Fitting a nanobody to the helices of FliS

A helical protein surface mixes oily side chains with polar and charged ones, and a binder must cover it without stranding groups that would rather stay in water. Our target is the flagellar secretion chaperone FliS from a Planctomycetota bacterium, and our binder is a nanobody. All structures and binding effects here are inferred by computation, and none is observed in an experiment.

The target sequence is: MSYTNVATNYRRNAILNASPEKLVILLYEGAIQKLERAKIQLGTPGQTHSPEVGENLGKAMAIIGELRASLDFEKGKDIAKQLDGLYEFCIDQIHHANVQRIPEALQPTIKVMKTLKEAWDEIVPA

The starting nanobody is: QVQLVESGGGLVQAGGSLRLSCAASGSISRFNIIGWYRQAPGKERELVAAITSNSALIYYADSVKGRFTISRDNAKNTVYLQMNSLKPEDTAVYYCAAFRFNTFSAYWGQGTQVTVSS

The two are predicted to dock like this:
Amino acid sequence: MSYTNVATNYRRNAILNASPEKLVILLYEGAIQKLERAKIQLGTPGQTHSPEVGENLGKAMAIIGELRASLDFEKGKDIAKQLDGLYEFCIDQIHHANVQRIPEALQPTIKVMKTLKEAWDEIVPA
Amino acid sequence: QVQLVESGGGLVQAGGSLRLSCAASGSISRFNIIGWYRQAPGKERELVAAITSNSALIYYADSVKGRFTISRDNAKNTVYLQMNSLKPEDTAVYYCAAFRFNTFSAYWGQGTQVTVSS
């Protein structure tokens, strides 16, 4: 399964209902900001094991969990299943990064979240 | 299928307060995010405040930060916008909106007028 294909399908299906996608963008932006801050902290001597890393990762997981918990599998079809799999991957990778305390461990999650956000950005009028 | 109904708008003097309510006909916990938008005459609709189901994200536009507070009561299927220190530039129709990611569905209320006189 390619997450790029999931993002493309997400964008196409969202075109008919563009008005509140700024709400979706806020969720992605919030998660990405927490992940990027945690990644910087993990790569900063003296901050690698700080409680602030755990706080930022916990907030990112909570936002992604909200996205995941709100999926409608009944009428969401294969897109809901694909998004569920991507969100599960992201949560697993955040947990992995929290255990290893290695900044590079967050990059796959950051990339997935940015790709999904870009799909939404492309349907929001300027 | 889902209906959102705003209430609590009205006419108020500058510096005053109003509380808007957004009541949903179904469970609001099934939405990713619920937000308040406003549209002044001749202007584009803008996002004012938003809150997620688990409150992991709470957002305010810079123009309302410190004056407006969004909250939710899941038992009543209601989202609130407490608006304090109102200014004439807050005059607009205020809309509640709810969004589901995987069905690409947006649900809008009918709007409630807020008029702030100087």

Nanobody numbering is sequential along the chain, and every replacement is in the nanobody. Each mutant is compared with the reference, the best design so far. Initially that is the starting nanobody, which has no reliably modelled position on FliS.

Mutant 1 combines p.Leu57Gln in the CDR2 loop with p.Phe104Trp in CDR3, and comes out behind in the prediction. One makes an aliphatic side chain polar, and the other enlarges an aromatic ring. Neither design docks convincingly, so contacts cannot explain the difference, and the reference stays.

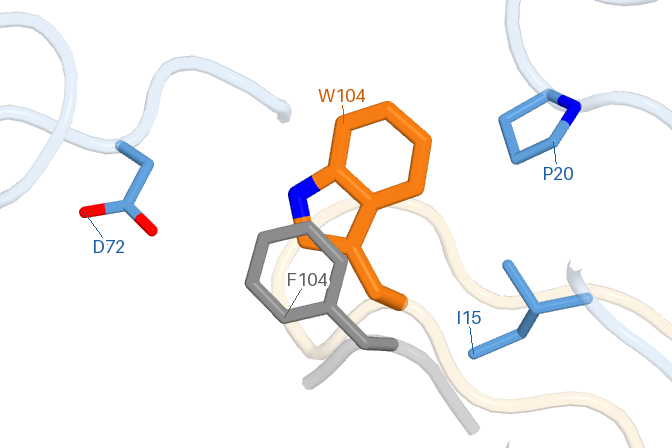
p.Phe104Trp near target Ile15, Pro20 and Asp72, with the old binder overlaid on the new pose, the old side chain gray, the new one orange and target residues blue. Throughout, dashed lines are the polar contacts of just the one model drawn; the description keeps to bonds found in a majority of the models.

Mutant 2 carries p.Phe101Leu, p.Asn102Arg and p.Phe104Gly, all in CDR3, for a predicted gain. A defined complex now appears. Leu101 lies against target Val24 and Ser70, while Arg102 rests on target Ser70 and Asp72 and hydrogen-bonds to the backbone of Ala69 and Leu71. Gly104 makes no lasting contact. Shedding two rings may help the loop fit, but the three effects cannot be separated. This becomes the reference.

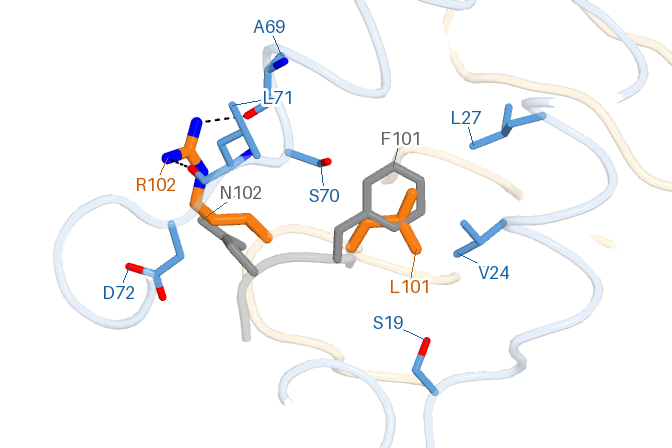
p.Phe101Leu and p.Asn102Arg near target Val24 and Ala69 to Asp72, with the old binder overlaid on the new pose.

Mutant 3, p.Ile33His in CDR1, brings a large predicted loss. Ile33 sits against target Leu23 and Leu27, whereas the histidine version has no dependable pose. A flat, polar ring is probably a poor partner for two leucines. We keep isoleucine.

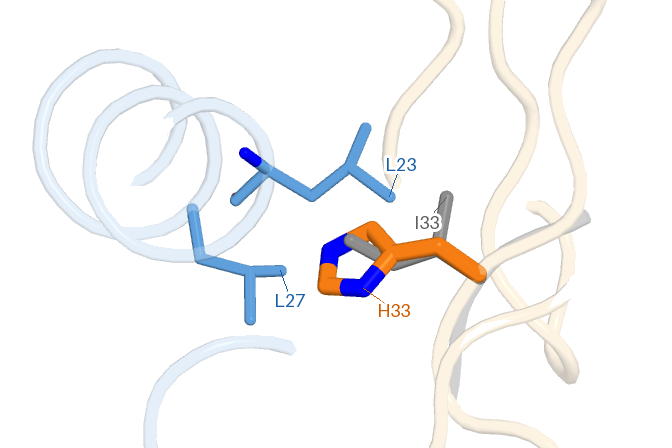
p.Ile33His with target Leu23 and Leu27.

Mutant 4, p.Ala106Met in CDR3, comes out ahead in the prediction. Alanine makes no steady contact, but methionine reaches target Pro20 and Leu23, plausibly burying more nonpolar surface. Other contacts shift too: binder Phe99 gains target Val24, and binder Leu101 moves from Val24 to Leu67. Binder Asn54 loses its hydrogen bond to target Glu66, and binder Leu57 leaves target Ile63. Met106 joins the reference.

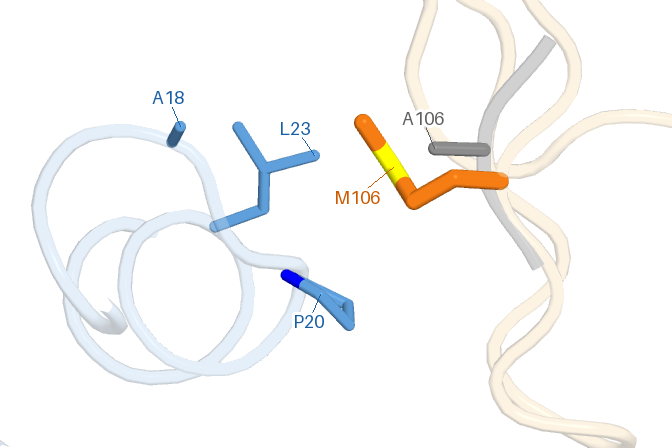
p.Ala106Met with target Ala18, Pro20 and Leu23.

Mutant 5, p.Arg102Ser in CDR3, falls far behind in the prediction. In the current reference, arginine simply leans on target Ser70, yet with serine the docking becomes uncertain. That contact hardly explains so large an effect, although serine may lack the reach for backbone hydrogen bonds like those seen earlier. Arginine stays.

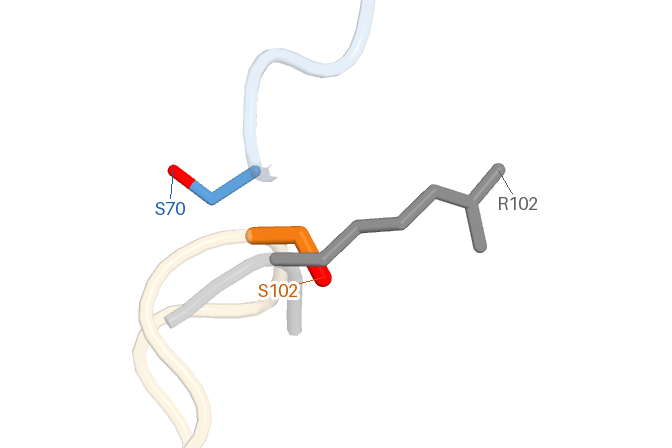
p.Arg102Ser with target Ser70.

Mutant 6, p.Gly104Met in CDR3, yields a predicted gain. Glycine only grazes target Pro20, while methionine nestles against Pro20, Glu21, Val24 and Trp120. A flexible, unbranched chain seems to suit this patch. Bulk alone may not suffice, since the designs with phenylalanine or tryptophan here never dock reliably, though they also differ elsewhere. Met104 is carried forward.

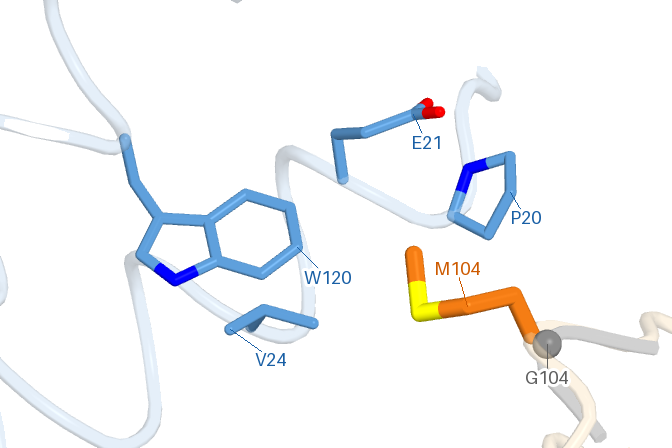
p.Gly104Met with target Pro20, Glu21, Val24 and Trp120.

Mutant 7, p.Ser53Asn in CDR2, leaves the prediction about level. Serine hydrogen-bonds to target Glu66, and asparagine merely brushes it. That bond apparently adds little, perhaps because water can satisfy the same groups. The reference is unchanged.

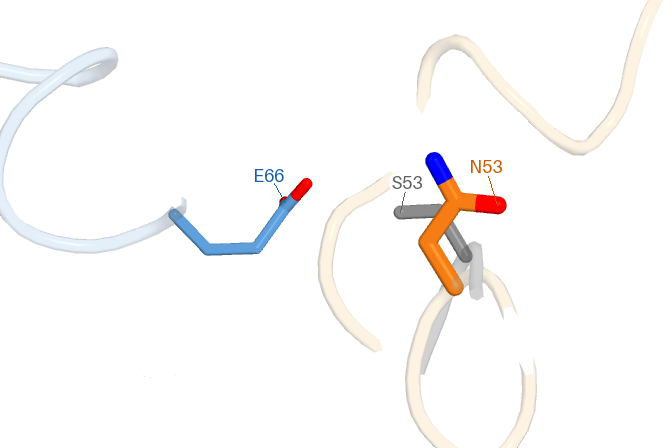
p.Ser53Asn with target Glu66.

Mutant 8 joins p.Ile33Leu in CDR1 to p.Ser53Arg and p.Asn54Tyr in CDR2, with essentially no predicted change. Arg53 lies along target Glu66 and forms a salt bridge in place of the hydrogen bond. Leu33 keeps target Leu23 but loses Leu27. Tyr54 only skims target Glu66, much as asparagine skims Ala62 and Glu66. Better charge pairing and poorer packing may cancel. None of the three is adopted here.

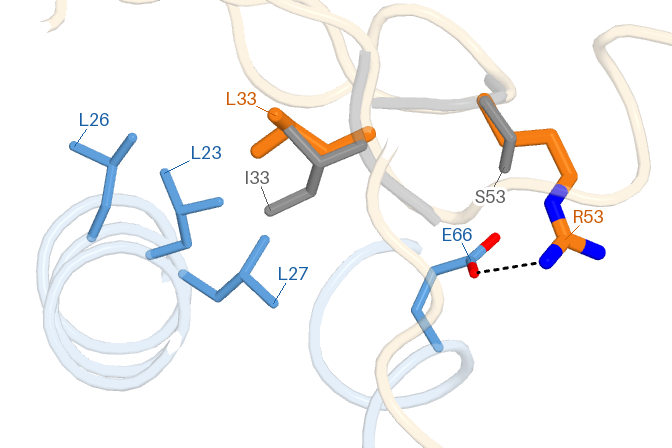
p.Ile33Leu and p.Ser53Arg with target Leu23, Leu26, Leu27 and Glu66.

Mutant 9 pairs p.Ser53Arg with p.Asn54Ser and comes out ahead in the prediction. Arg53 again bridges to target Glu66, and the small Ser54 just touches target Ala62. Unlike mutant 8, this design retains Ile33. The salt bridge is a plausible contributor, but arginine is never tried alone, so the gain belongs to the pair. Both enter the reference.

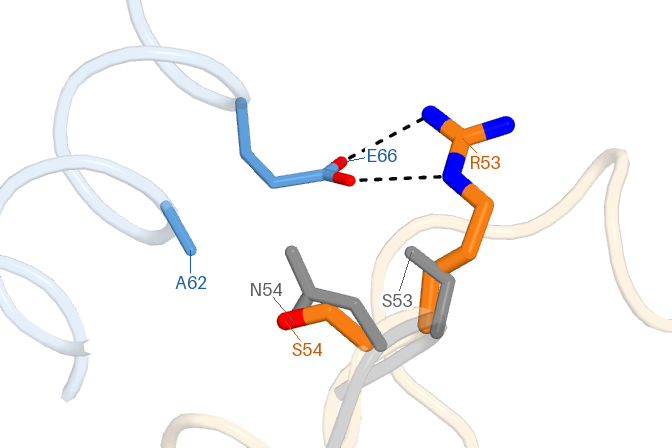
p.Ser53Arg and p.Asn54Ser with target Ala62 and Glu66.

Mutant 10, p.Tyr59Pro at the end of CDR2, gives a large predicted loss. Tyrosine covers target Leu26, and proline has no stable contact. Binder Ile58 takes over Leu26 and binder Leu101 gains target Leu27, but binder Leu57 loses target Leu27 and Ile63, and binder Asn32 loses its hydrogen bond to target Ser70. Proline restricts the backbone and lacks an amide hydrogen, which could account for the wider disturbance. Tyrosine remains.

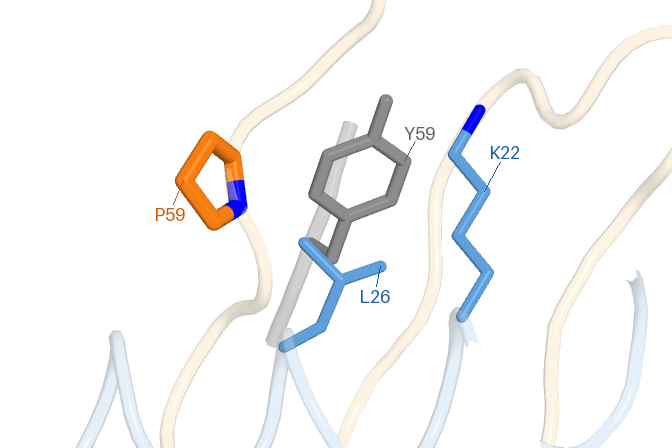
p.Tyr59Pro with target Lys22 and Leu26.

Mutant 11, with p.Ala56Gln in CDR2 and p.Met106Glu in CDR3, lands far behind in the prediction. In the reference, Ala56 touches target Lys59 and Met106 covers target Pro20 and Leu23. The mutant has no trustworthy pose. A carboxylate on that nonpolar patch should be costly, and glutamine may crowd its neighbours, but either or both could be responsible. Both are dropped.

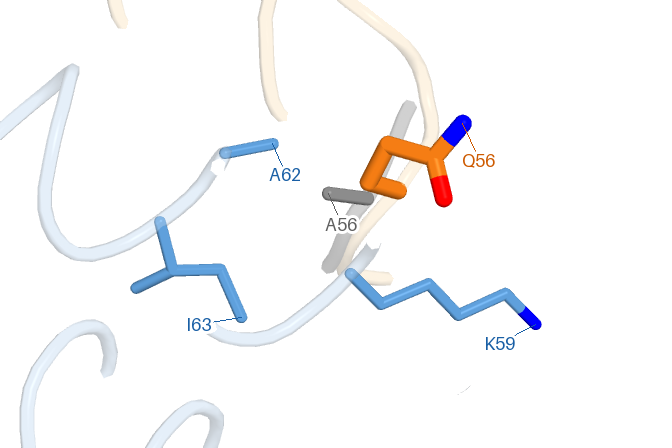
p.Ala56Gln with target Lys59, Ala62 and Ile63.

For mutant 12, p.Leu101Gln in CDR3, the predicted loss is large. Leucine contacts target Leu67 and Ser70, while glutamine keeps Ser70 and exchanges Leu67 for Val24. The two are similar in size, so the likely cost is a polar amide placed among hydrocarbon side chains. Leucine is retained.

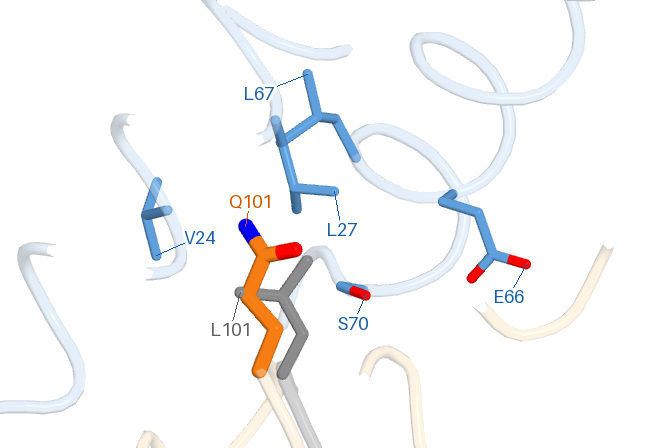
p.Leu101Gln with target Val24, Leu67 and Ser70.

Mutant 13, p.Met106Ile in CDR3, is roughly neutral in the prediction. Isoleucine covers the same target Pro20 and Leu23, while binder Leu57 trades target Ile63 for Gly30. This position seems to need nonpolar reach more than a particular shape. The reference keeps methionine.

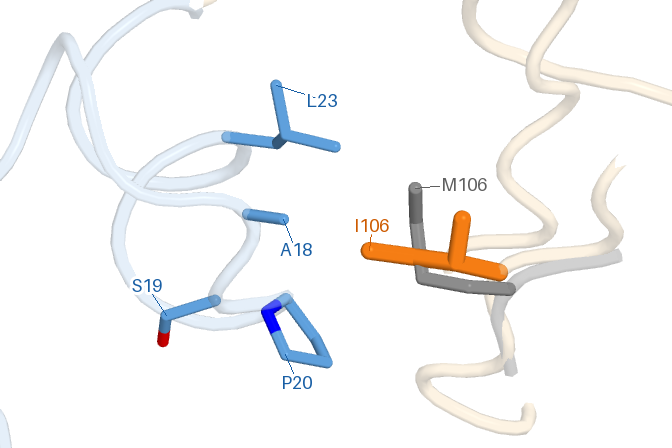
p.Met106Ile with target Pro20 and Leu23.

Mutant 14 introduces p.Arg53Pro in CDR2 and p.Leu101Phe in CDR3, and comes out far behind in the prediction. Arginine's salt bridge to target Glu66 and leucine's contacts with target Leu67 and Ser70 give way to an unsettled complex. Proline cannot pair with a charge, and phenylalanine may be too bulky, but their shares are unknown. Neither is kept.

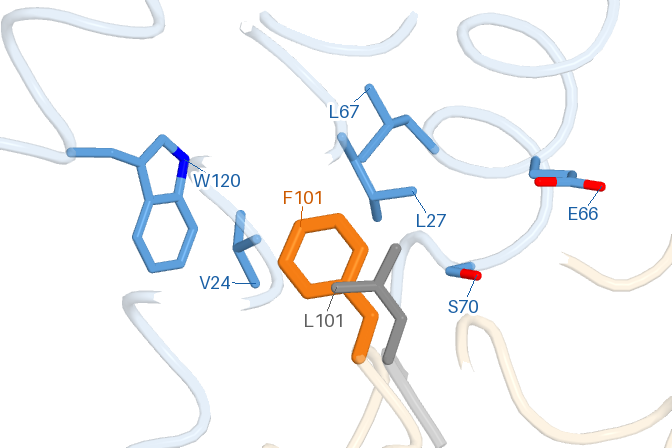
p.Arg53Pro and p.Leu101Phe, shown at position 101 with target Val24, Leu27, Leu67 and Ser70.

Mutant 15, p.Phe99Tyr in CDR3, produces a large predicted loss. Both rings lie on target Pro20, Leu23 and Val24. However, binder Met104 leaves target Pro20, Glu21 and Val24 for Asn17. The added hydroxyl appears to displace this neighbour, and new contacts from binder Leu47 to target Leu23 and binder Leu101 to target Leu27 do not compensate. Phenylalanine stays.

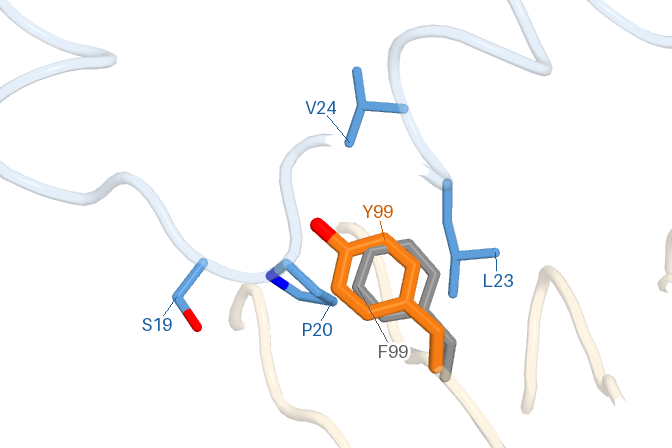
p.Phe99Tyr with target Pro20, Leu23 and Val24.

The best design overall is mutant 9, which is far ahead of the start in the prediction and has a confidently modelled interface. It carries p.Ser53Arg, p.Asn54Ser, p.Phe101Leu, p.Asn102Arg, p.Phe104Met and p.Ala106Met.

Its sequence is: QVQLVESGGGLVQAGGSLRLSCAASGSISRFNIIGWYRQAPGKERELVAAITRSSALIYYADSVKGRFTISRDNAKNTVYLQMNSLKPEDTAVYYCAAFRLRTMSMYWGQGTQVTVSS

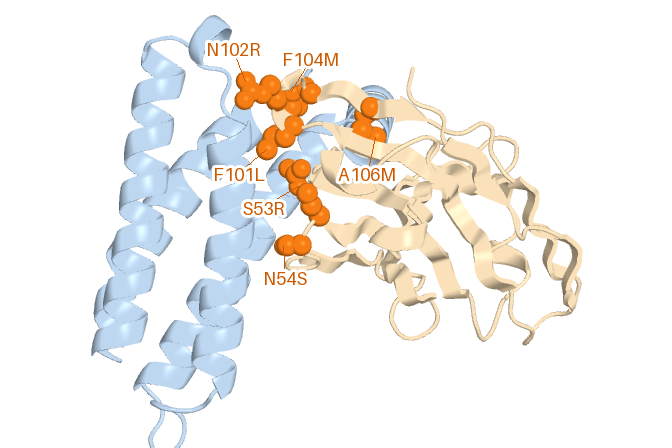
The final complex, with the target pale blue, the binder pale orange and side chains that differ from the start as orange spheres.

The predictions favor nonpolar cover for target Pro20, Leu23, Val24, Leu26, Leu27 and Leu67. On the binder, this means isoleucine at 33, phenylalanine at 99, leucine at 101, methionine at 104, and methionine or isoleucine at 106, with Leu57 and the ring of Tyr59 over target Leu26. Around target Glu66, Ser70 and Leu71, they favor polar partners: binder Arg102, Arg53 together with Ser54, and the hydrogen-bonding Asn32, which is never varied. They disfavor polar groups at binder positions 33, 99 and 101, even a single added hydroxyl at 99, as well as serine at 102 and proline at 59. Glutamine at 56, glutamate at 106, proline at 53 and phenylalanine at 101 are also suspect, though each appears only alongside other differences.